The binder covers a patch of PqqD, an alphaproteobacterial peptide chaperone of pyrroloquinoline quinone biosynthesis, where a strand meets neighbouring helices and acidic side chains lie among hydrophobic ones. All structures here are computed, and every change in binding is a prediction rather than a measurement.

Target sequence: MSAVPRFKRGVKFRFDTVRDVWIILAPEKLFMPDEIAVEILKLVDGARTTDSIVDDLACRFDAPRETIANDVVAVLEDLSLRGAIQL

The starting antibody Fv: VH: EVQLVESGGGLVKPGGSLRLSCAASGFPFSFSTMHWVRQAPGKGLEWVSSISSVSGSTYYADSVKGRFTISRDNSGNSLFLQMNSLRVEDTAVYYCARHARFVVEDTPDDNFFNWGQGTLVTVSS VL: QSVLTQTPSASGTPGQRVTISCSGSRSNIGFLGVYWFQQFPGAAPQLLIYRNKIRPSGVPARFSGSKSDTSASLAISGLRSEDEAHYYCAAWDISRSEFVFGGGTKVTVL

Predicted structure:
């Protein structure tokens, strides 16, 4: 997992004070991630590799690395297919 | 519209087997975690098993471990539960449930959790 | 044996406010938050609240949720007879890698 994920041009991940949740703003859509997806997306900065994101979260959550890796890969692939993230 | 339709329930004797199915539509099935949740008559909800999205990692409640097997067919949008060595205490309505990581505002896929209507499994001599 | 502990019952008269509690731990409610499900007799559960306090489309504003540390609360203001149902809290438990339910709360409208 050496890919370096990043948000595509025109896509923003930010806290929305009106909804009181994190959101993904894309040109024609608003995505609402769940709490696990939010923590993954906070680490998507165009510099961290997918492996580095997994290592950080597995350490922070004190959770099995394979379980974290499954969640990270699934979130990033879903958003890539939806046009929000480039892998 | 998200739809989950369970089938395969019925009456079975202790020690018998059943295979439950859940047909899914209206969401990206392969990216959702899927659950089986059961409810014995007059009782609360009890988690039975989950299967993760991409990896297909499986998880089981201690009460069913070694007897039940969860599986999925992503190309056929289907979730399964193979139930072997059935016991009277397995009698319940079995629900298929979808657990999303994302919802999209103002679309039919706008709910993090969707439930089927359940299929009744009765284990009785 | 529920990982999440709920008040077993609650009641009120029409127009009153009813509050349901749910206690968990750092590995579930205290970490990833809580879902609330409503279940009418003979029907499947339905999502009522996610992320502690967010209502999906179609859920009336009289339902509100909150979280403090490892505990969560569901409030029904302006109680109506159609609110008579069972209510379940649920959460992902990161340490167990399981989705866990509370034991349920029966709400009765007097």
């Amino acid at each position: 997992m050496s890919a370096v994920p990043r948000f595509k041009r025109g896509v923003k991940f930010r806290f929305d004070t009106v909804r009181d949740v994190w959101i993904i703003l894309a040109p024609e859509k608003l995505f609402m991630p769940d709490e696990i997806a939010v923590e993954i997306l906070k680490l998507v900065d165009g510099a961290r590799t997918t492996d580095s994101i997994v290592d950080d979260l597995a350490c922070r959550f004190d959770a099995p690395r394979e379980t974290i890796a499954n969640d990270v890969v699934a979130v990033l692939e879903d958003l890539s297919l939806r046009g929000a993230i480039q892998l | 519209e998200v739809q989950l339709v369970e089938s395969g329930g019925g009456l079975v004797k202790p020690g018998g087997s059943l295979r439950l199915s859940c047909a899914a539509s209206g969401f990206p099935f392969s990216f959702s975690t899927m659950h089986w949740v059961r409810q014995a008559p007059g009782k609360g909800l009890e988690w039975v098993s989950s299967i993760s999205s991409v990896s297909g990692s499986t998880y089981y409640a201690d009460s069913v471990k070694g007897r039940f097997t969860i599986s999925r067919d992503n190309s056929g949008n289907s979730l399964f539960l193979q139930m072997n060595s059935l016991r009277v205490e397995d009698t319940a309505v079995y629900y298929c449930a979808r657990h999303a990581r994302f919802v999209v505002e103002d679309t039919p896929d706008d709910n993090f959790f969707n439930w089927g209507q359940g299929t009744l499994v009765t284990v009785s001599s | 044996q529920s990982v999440l502990t709920q008040t077993p019952s609650a009641s009120g008269t029409p127009g009153q406010r009813v509050t349901i509690s749910c206690s968990g731990s750092r590995s579930n409610i205290g970490f990833l938050g809580v879902y609330w499900f409503q279940q009418f007799p003979g029907a499947a559960p339905q999502l009522l609240i996610y992320r502690n306090k967010i209502r999906p489309s179609g859920v009336p504003a009289r339902f509100s949720g909150s979280k403090s540390d490892t505990s969560a609360s569901l409030a029904i203001s302006g109680l109506r007879s159609e609110d008579e149902a069972h209510y379940y809290c649920a959460a992902w438990d990161i340490s167990r890698s399981e989705f866990v339910f509370g034991g349920g709360t029966k709400v009765t409208v007097l």

Residues are numbered sequentially along each chain, not by an antibody scheme. Each design is built on and compared with the template, the best design so far.

## Heavy-chain A100E, light-chain I54F

Heavy-chain A100, in CDR-H3, grazes target D34, and light-chain I54, in CDR-L2, rests on target V21. True or false: with A100E and I54F, predicted binding weakens?

False; it is predicted to stay about the same, and the template stands. E100 forms a salt bridge with target R82, and F54 still rests on V21. Heavy-chain F31 shifts from target E77 and D78 toward R82, so gains and losses may cancel.

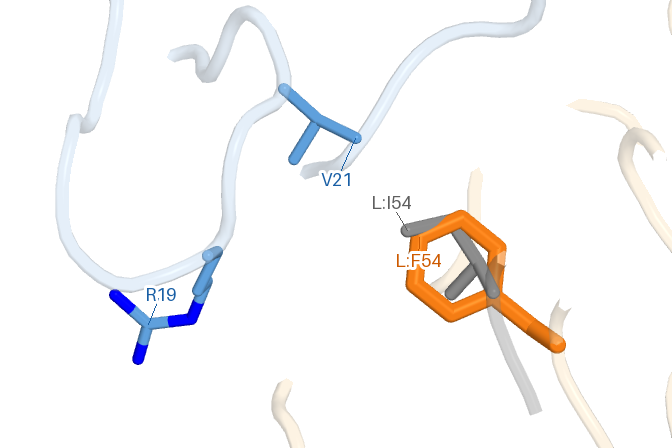
Light-chain I54F near target R19 and V21, with the old side chain gray, the new one orange and target residues blue. Here and below, any dashes link polar atoms that lie close in one sampled model; the text follows the consensus of the predictions, so the two can differ.

## Heavy-chain A100P and R101T

Beside A100, heavy-chain R101 makes salt bridges with target D34 and D71, a backbone hydrogen bond with D34, and contacts with I36 and V75. Would you expect A100P with R101T to destabilise the complex?

Yes, the predicted destabilisation is large, and the edits are dropped. No reliable bound structure emerges. Threonine cannot bridge the two acids, and proline may distort the loop; either could be responsible.

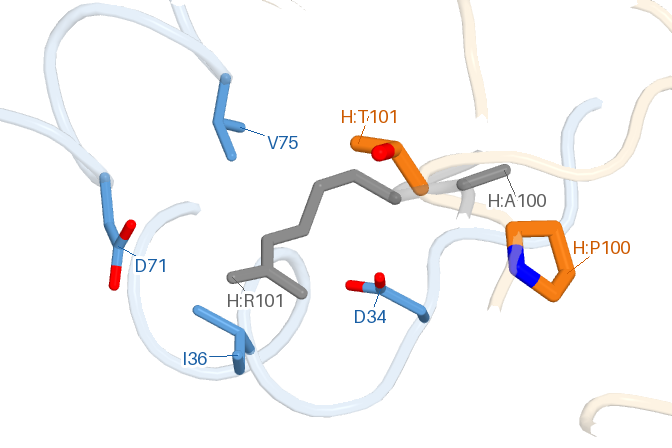
Heavy-chain R101T and A100P with target D34, I36, D71 and V75.

## Heavy-chain A100Y, light-chain Y35N

Heavy-chain A100 and light-chain Y35, in CDR-L1, both just brush target D34. Before A100Y and Y35N go on an order sheet, do they hurt binding?

Yes, predicted binding suffers, so neither is kept. Y100 only skims target R82, and N35 makes no lasting contact. Heavy-chain F31 loses target E77 and D78, and R101 loses I36, perhaps because the bulky tyrosine displaces its neighbours.

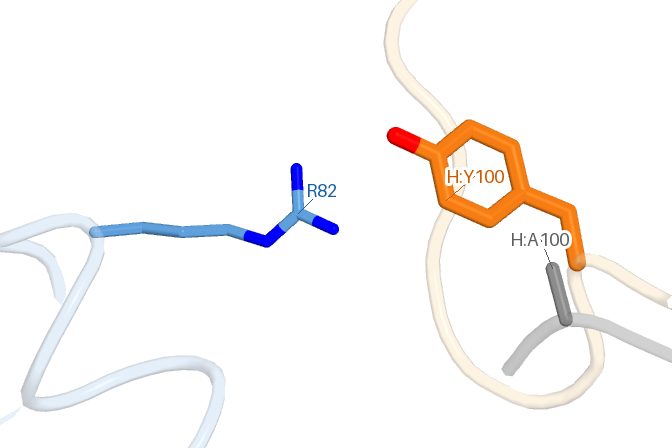
Heavy-chain A100Y beside target R82.

## Heavy-chain F31G and S57L

Heavy-chain F31, in CDR-H1, lies against target E77, D78 and L81, while S57, in CDR-H2, hydrogen-bonds to target N70. Could F31G with S57L give a tighter hold?

No, the modelled hold is looser, and the template stays. G31 hardly reaches D78, and L57 leans on N70 without the hydrogen bond. Removing the ring probably leaves this stretch of helix uncovered.

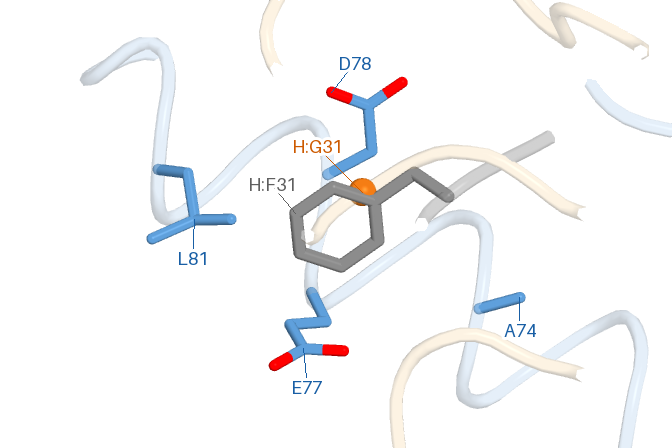
Heavy-chain F31G with target A74, E77, D78 and L81.

## Heavy-chain F31R and R101G

Heavy-chain F31 covers target E77, D78 and L81, and R101 links target D34 and D71. True or false: with F31R and R101G, the binder holds less well than the template?

True, it is predicted to bind far less well, and the pair is discarded. The binder has no dependable placement. Losing the salt bridges of R101 is a plausible cause, though F31R may contribute.

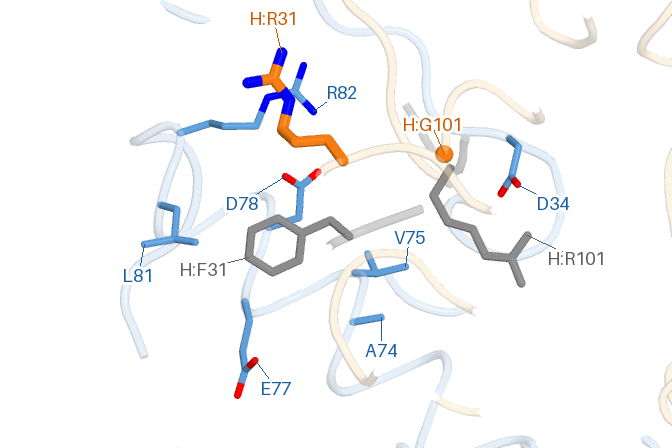
Heavy-chain R101G and F31R with target D34, A74, V75, E77, D78, L81 and R82.

## Heavy-chain F31V and S57L

Again the old contacts are heavy-chain F31 on target E77, D78 and L81, and S57 on target N70. Would you expect F31V with S57L to destabilise the complex?

No, the complex is predicted to be more stable, and this becomes the template. V31 sits on D78, L57 reaches target E66 as well as N70, and heavy-chain S52 gains a hydrogen bond to N70. Only position 31 distinguishes this from the glycine design, so valine does better than glycine, probably by retaining some packing. The gain over the start belongs to the pair.

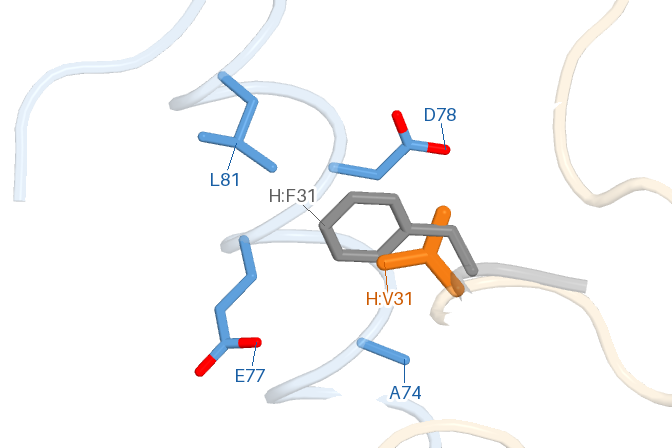
Heavy-chain F31V with target A74, E77, D78 and L81.

## Heavy-chain F102Y

Heavy-chain F102, in CDR-H3, nestles among target I24, P33, A37, V75, D78 and L79. Before F102Y is ordered, does it hurt binding?

Yes, predicted binding suffers badly, and the edit is dropped. Y102 hydrogen-bonds to target R82 and the D78 backbone, but loses I24, A37 and V75. The largely hydrophobic pocket probably cannot accommodate the hydroxyl, so the ring shifts, and the new bonds do not compensate.

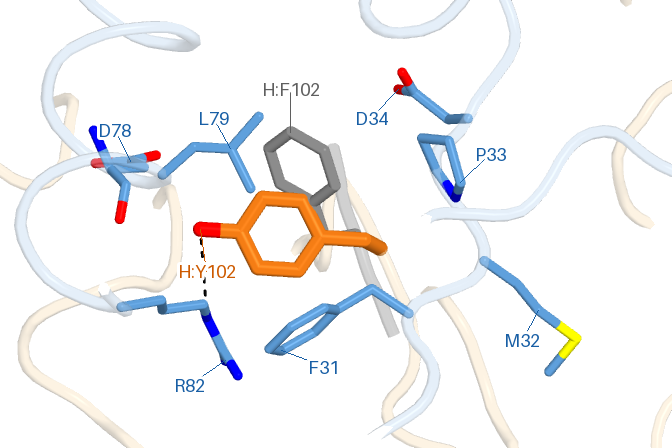
Heavy-chain F102Y with target F31, M32, P33, D34, D78, L79 and R82.

## Heavy-chain F102I, light-chain Y35L

Heavy-chain F102 occupies that same pocket, while light-chain Y35 grazes target D34 and E35. Could F102I with Y35L tighten the hold?

Yes, a tighter hold is predicted, and both enter the template. I102 contacts target F31, P33, D78 and L79, and L35 has no persistent contact. Target R82 gains packing from heavy-chain P28 and a salt bridge from heavy-chain D109. Isoleucine also gives up I24, A37 and V75, but brings no polar group, which may explain the contrast with tyrosine. The light-chain edit could share the credit.

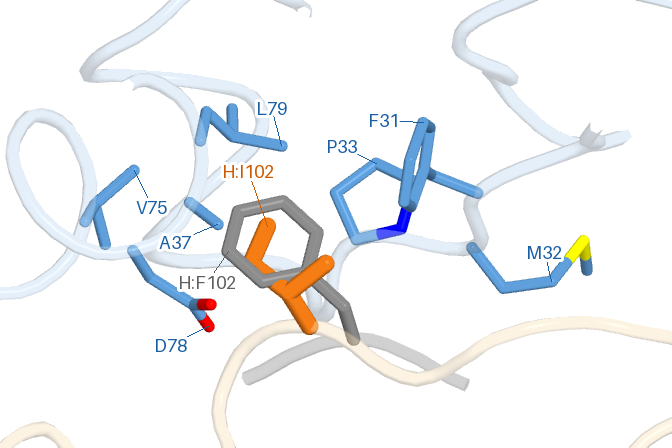
Heavy-chain F102I with target F31, M32, P33, A37, V75, D78 and L79.

## Heavy-chain V103L, light-chain L32R

Heavy-chain V103 packs against target M32 and pairs with its backbone; light-chain L32, in CDR-L1, touches target I36. True or false: V103L with L32R weakens binding?

True, predicted binding is much weaker, and the template is unchanged. Both residues keep their contacts, and R32 adds a salt bridge to target D71. However, heavy-chain S52 loses target N70, and D109 loses R82. R32 might crowd heavy-chain R101 at D71, but the contacts do not explain so large a fall.

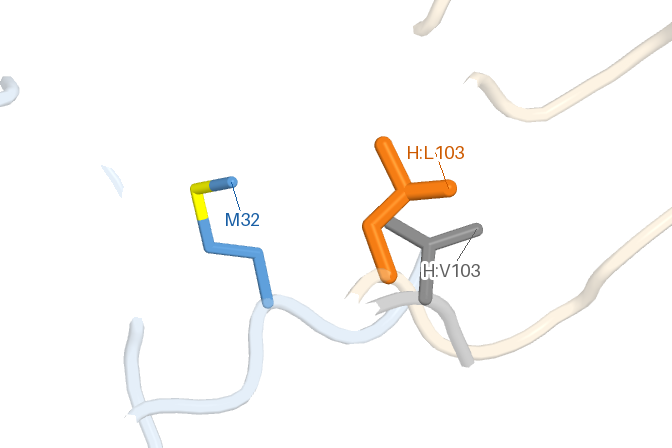
Heavy-chain V103L beside target M32.

## Heavy-chain P28Q and Y59L

Heavy-chain P28, in CDR-H1, rests on target R82, and Y59, in CDR-H2, hydrogen-bonds to target T67. Would you expect P28Q with Y59L to destabilise the complex?

Yes, the modelled complex is less stable, so neither is kept. Q28 only brushes target L81, L59 loses steady contact, and the bridge from heavy-chain D109 to R82 disappears. Both edits give up a contact, which probably accounts for the decline.

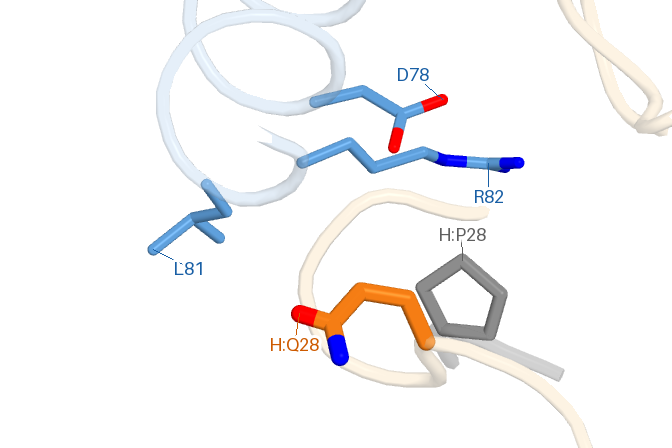
Heavy-chain P28Q with target D78, L81 and R82.

## Heavy-chain L57R and A100N

Heavy-chain L57 lies on target E66, and A100 grazes target D34. Before L57R and A100N are ordered, do they hurt binding?

Yes, binding is predicted to suffer, and the template stays. R57 forms a salt bridge with E66, while N100 skims target D78 and R82. Heavy-chain S52 loses target N70, and D109 loses R82. A salt bridge at the rim, where water competes, may be too weak to offset this.

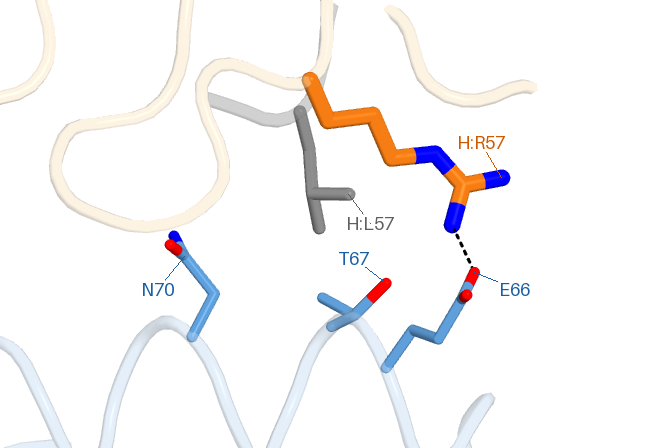
Heavy-chain L57R with target E66, T67 and N70.

## Heavy-chain V103K

Heavy-chain V103 meets target M32 through both side chain and backbone. Could V103K give a tighter hold?

No, the predicted hold is similar, and the edit is not adopted. K103 loses the packing but keeps the backbone hydrogen bond, suggesting that the backbone matters more here. The bridge from heavy-chain D109 to target R82 also goes, so it appears dispensable.

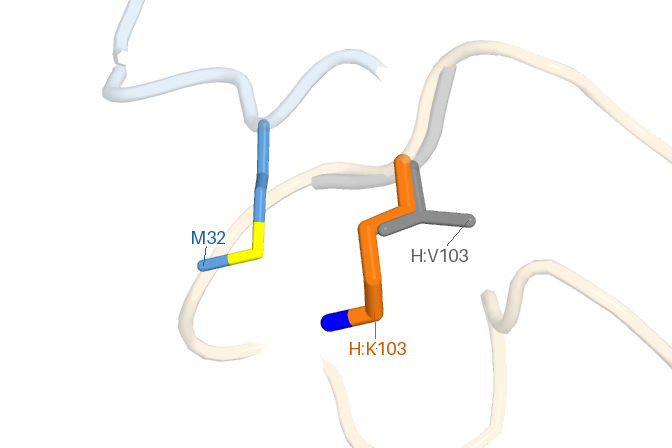
Heavy-chain V103K beside target M32.

## Heavy-chain S52K and G56D

In CDR-H2, heavy-chain S52 hydrogen-bonds to target N70, which G56 barely reaches. True or false: S52K with G56D binds less well than the template?

False; it is predicted to bind about as well, and the template stands. K52 lies against N70 and forms a salt bridge with target D71, while D56 remains peripheral. The bridge may simply replace the hydrogen bonds to N70 lost from S52 and the heavy-chain S55 backbone.

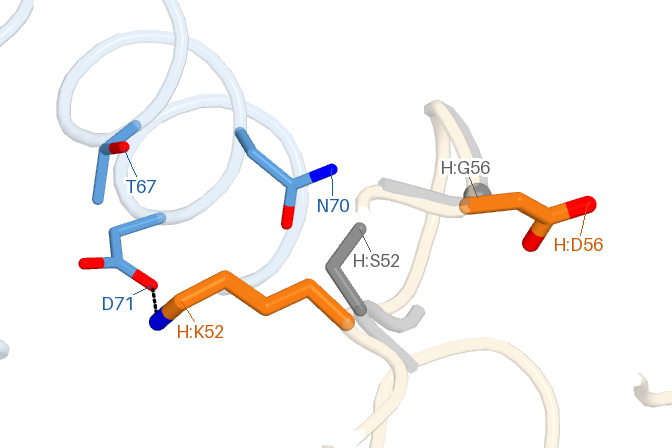
Heavy-chain S52K and G56D with target T67, N70 and D71.

## Light-chain I94H

Light-chain I94, in CDR-L3, packs against target A63 and P64. Would you expect I94H to destabilise the complex?

No, the complex is predicted to be stabilised, and H94 joins the template. It only grazes target D62 and A63, while light-chain R51 gains a salt bridge to target D34. A more polar residue may suit this edge and let the light chain settle, though its own contacts do not explain the gain.

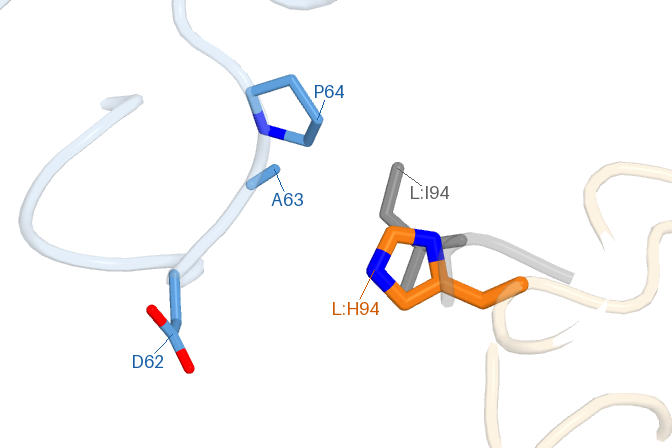
Light-chain I94H with target D62, A63 and P64.

## Heavy-chain V31Y and R101G

Heavy-chain V31 touches target E77 and D78, and R101 still bridges target D34 and D71. Before V31Y and R101G are ordered, do they hurt binding?

Yes, predicted binding suffers greatly, and both are dropped. No trustworthy bound structure results. Every design replacing R101 behaves this way, whatever the accompanying edit, which points to the arginine although it is never changed alone.

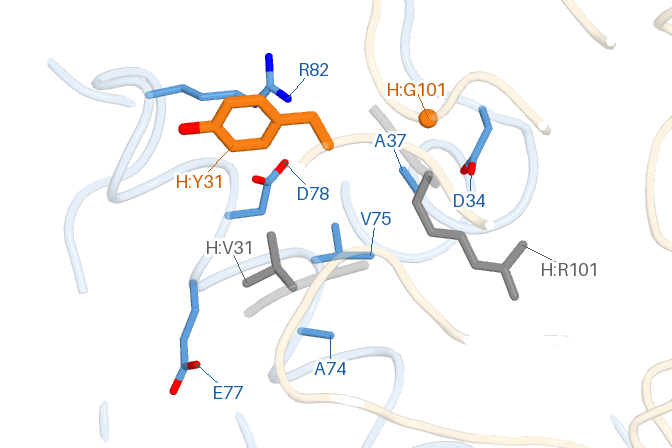
Heavy-chain R101G and V31Y with target D34, A37, A74, V75, E77, D78 and R82.

## Heavy-chain I102T, light-chain R51S

Heavy-chain I102 contacts target F31, P33, D78 and L79, and light-chain R51, in CDR-L2, pairs with target D34. Could I102T with R51S tighten the hold?

No, a looser hold is predicted, and the template remains. T102 hydrogen-bonds to D78 but loses F31, and S51 only brushes target D34 and E35. A polar group in the pocket and the missing salt bridge are both likely costs.

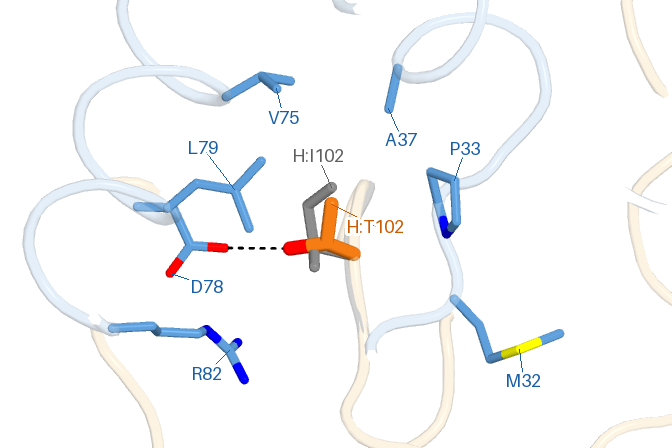
Heavy-chain I102T with target M32, P33, A37, V75, D78, L79 and R82.

## Heavy-chain V31M and E105F

Heavy-chain V31 rests on target E77 and D78. E105, in CDR-H3, forms a salt bridge with target R19 and pairs with the backbone of target L30. True or false: V31M with E105F weakens binding?

True, predicted binding is weaker, and neither is kept. M31 extends to target L81, and F105 keeps the backbone bond while spreading over target R19, L30, F31 and M32. The extra packing probably fails to replace the charge pair, though methionine may also cost something.

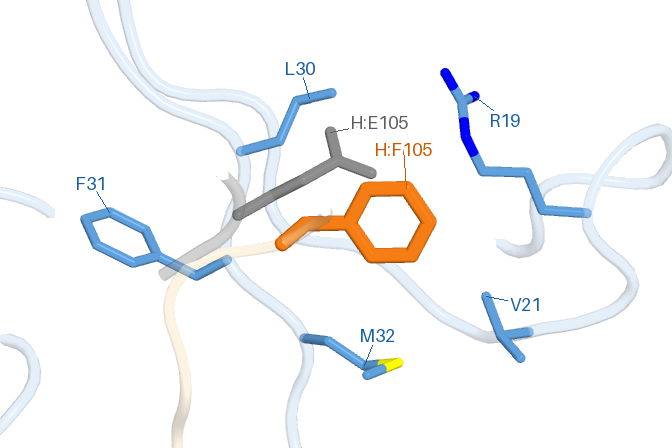
Heavy-chain E105F with target R19, V21, L30, F31 and M32.

## What the target wants

The best design carries heavy-chain F31V, S57L and F102I with light-chain Y35L and I94H. It is predicted to bind far better than the start, with a confidently modelled interface.

Its sequence: VH: EVQLVESGGGLVKPGGSLRLSCAASGFPFSVSTMHWVRQAPGKGLEWVSSISSVSGLTYYADSVKGRFTISRDNSGNSLFLQMNSLRVEDTAVYYCARHARIVVEDTPDDNFFNWGQGTLVTVSS VL: QSVLTQTPSASGTPGQRVTISCSGSRSNIGFLGVLWFQQFPGAAPQLLIYRNKIRPSGVPARFSGSKSDTSASLAISGLRSEDEAHYYCAAWDHSRSEFVFGGGTKVTVL

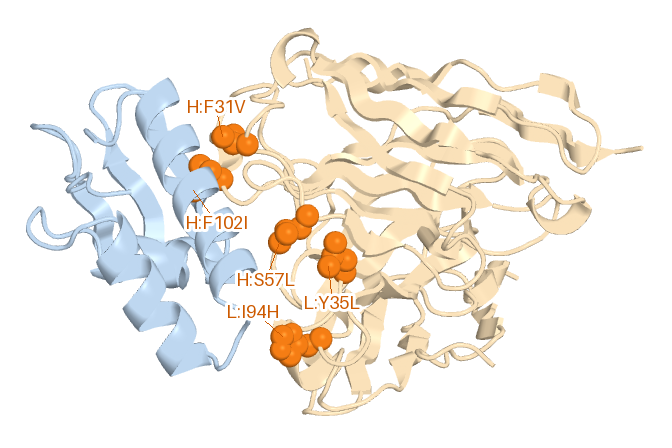
The final complex, with the target pale blue, the binder pale orange and side chains that differ from the start as orange spheres.

The predictions favor an interface carried by CDR-H3. Heavy-chain 101 should be arginine, spanning target D34 and D71, and 102 should be nonpolar, such as isoleucine, against target P33 and L79. Heavy-chain 103 and 105 pair with the backbone of target M32 and L30; 103 tolerates lysine, while 105 seems best left acidic to meet target R19.

Around this core, the predictions favor valine at heavy-chain 31 on target E77 and D78, together with leucine at 57 on target E66, and hydrogen bonds from CDR-H2 to target N70. In the light chain, they favor keeping R51 near target D34 and placing histidine rather than isoleucine at 94.

They argue against replacing heavy-chain R101, putting a hydroxyl at 102 or leaving 31 without a side chain. Extra salt bridges are no guarantee: the designs whose edited residues form new ones to target R82, D71 or E66 show no predicted gain.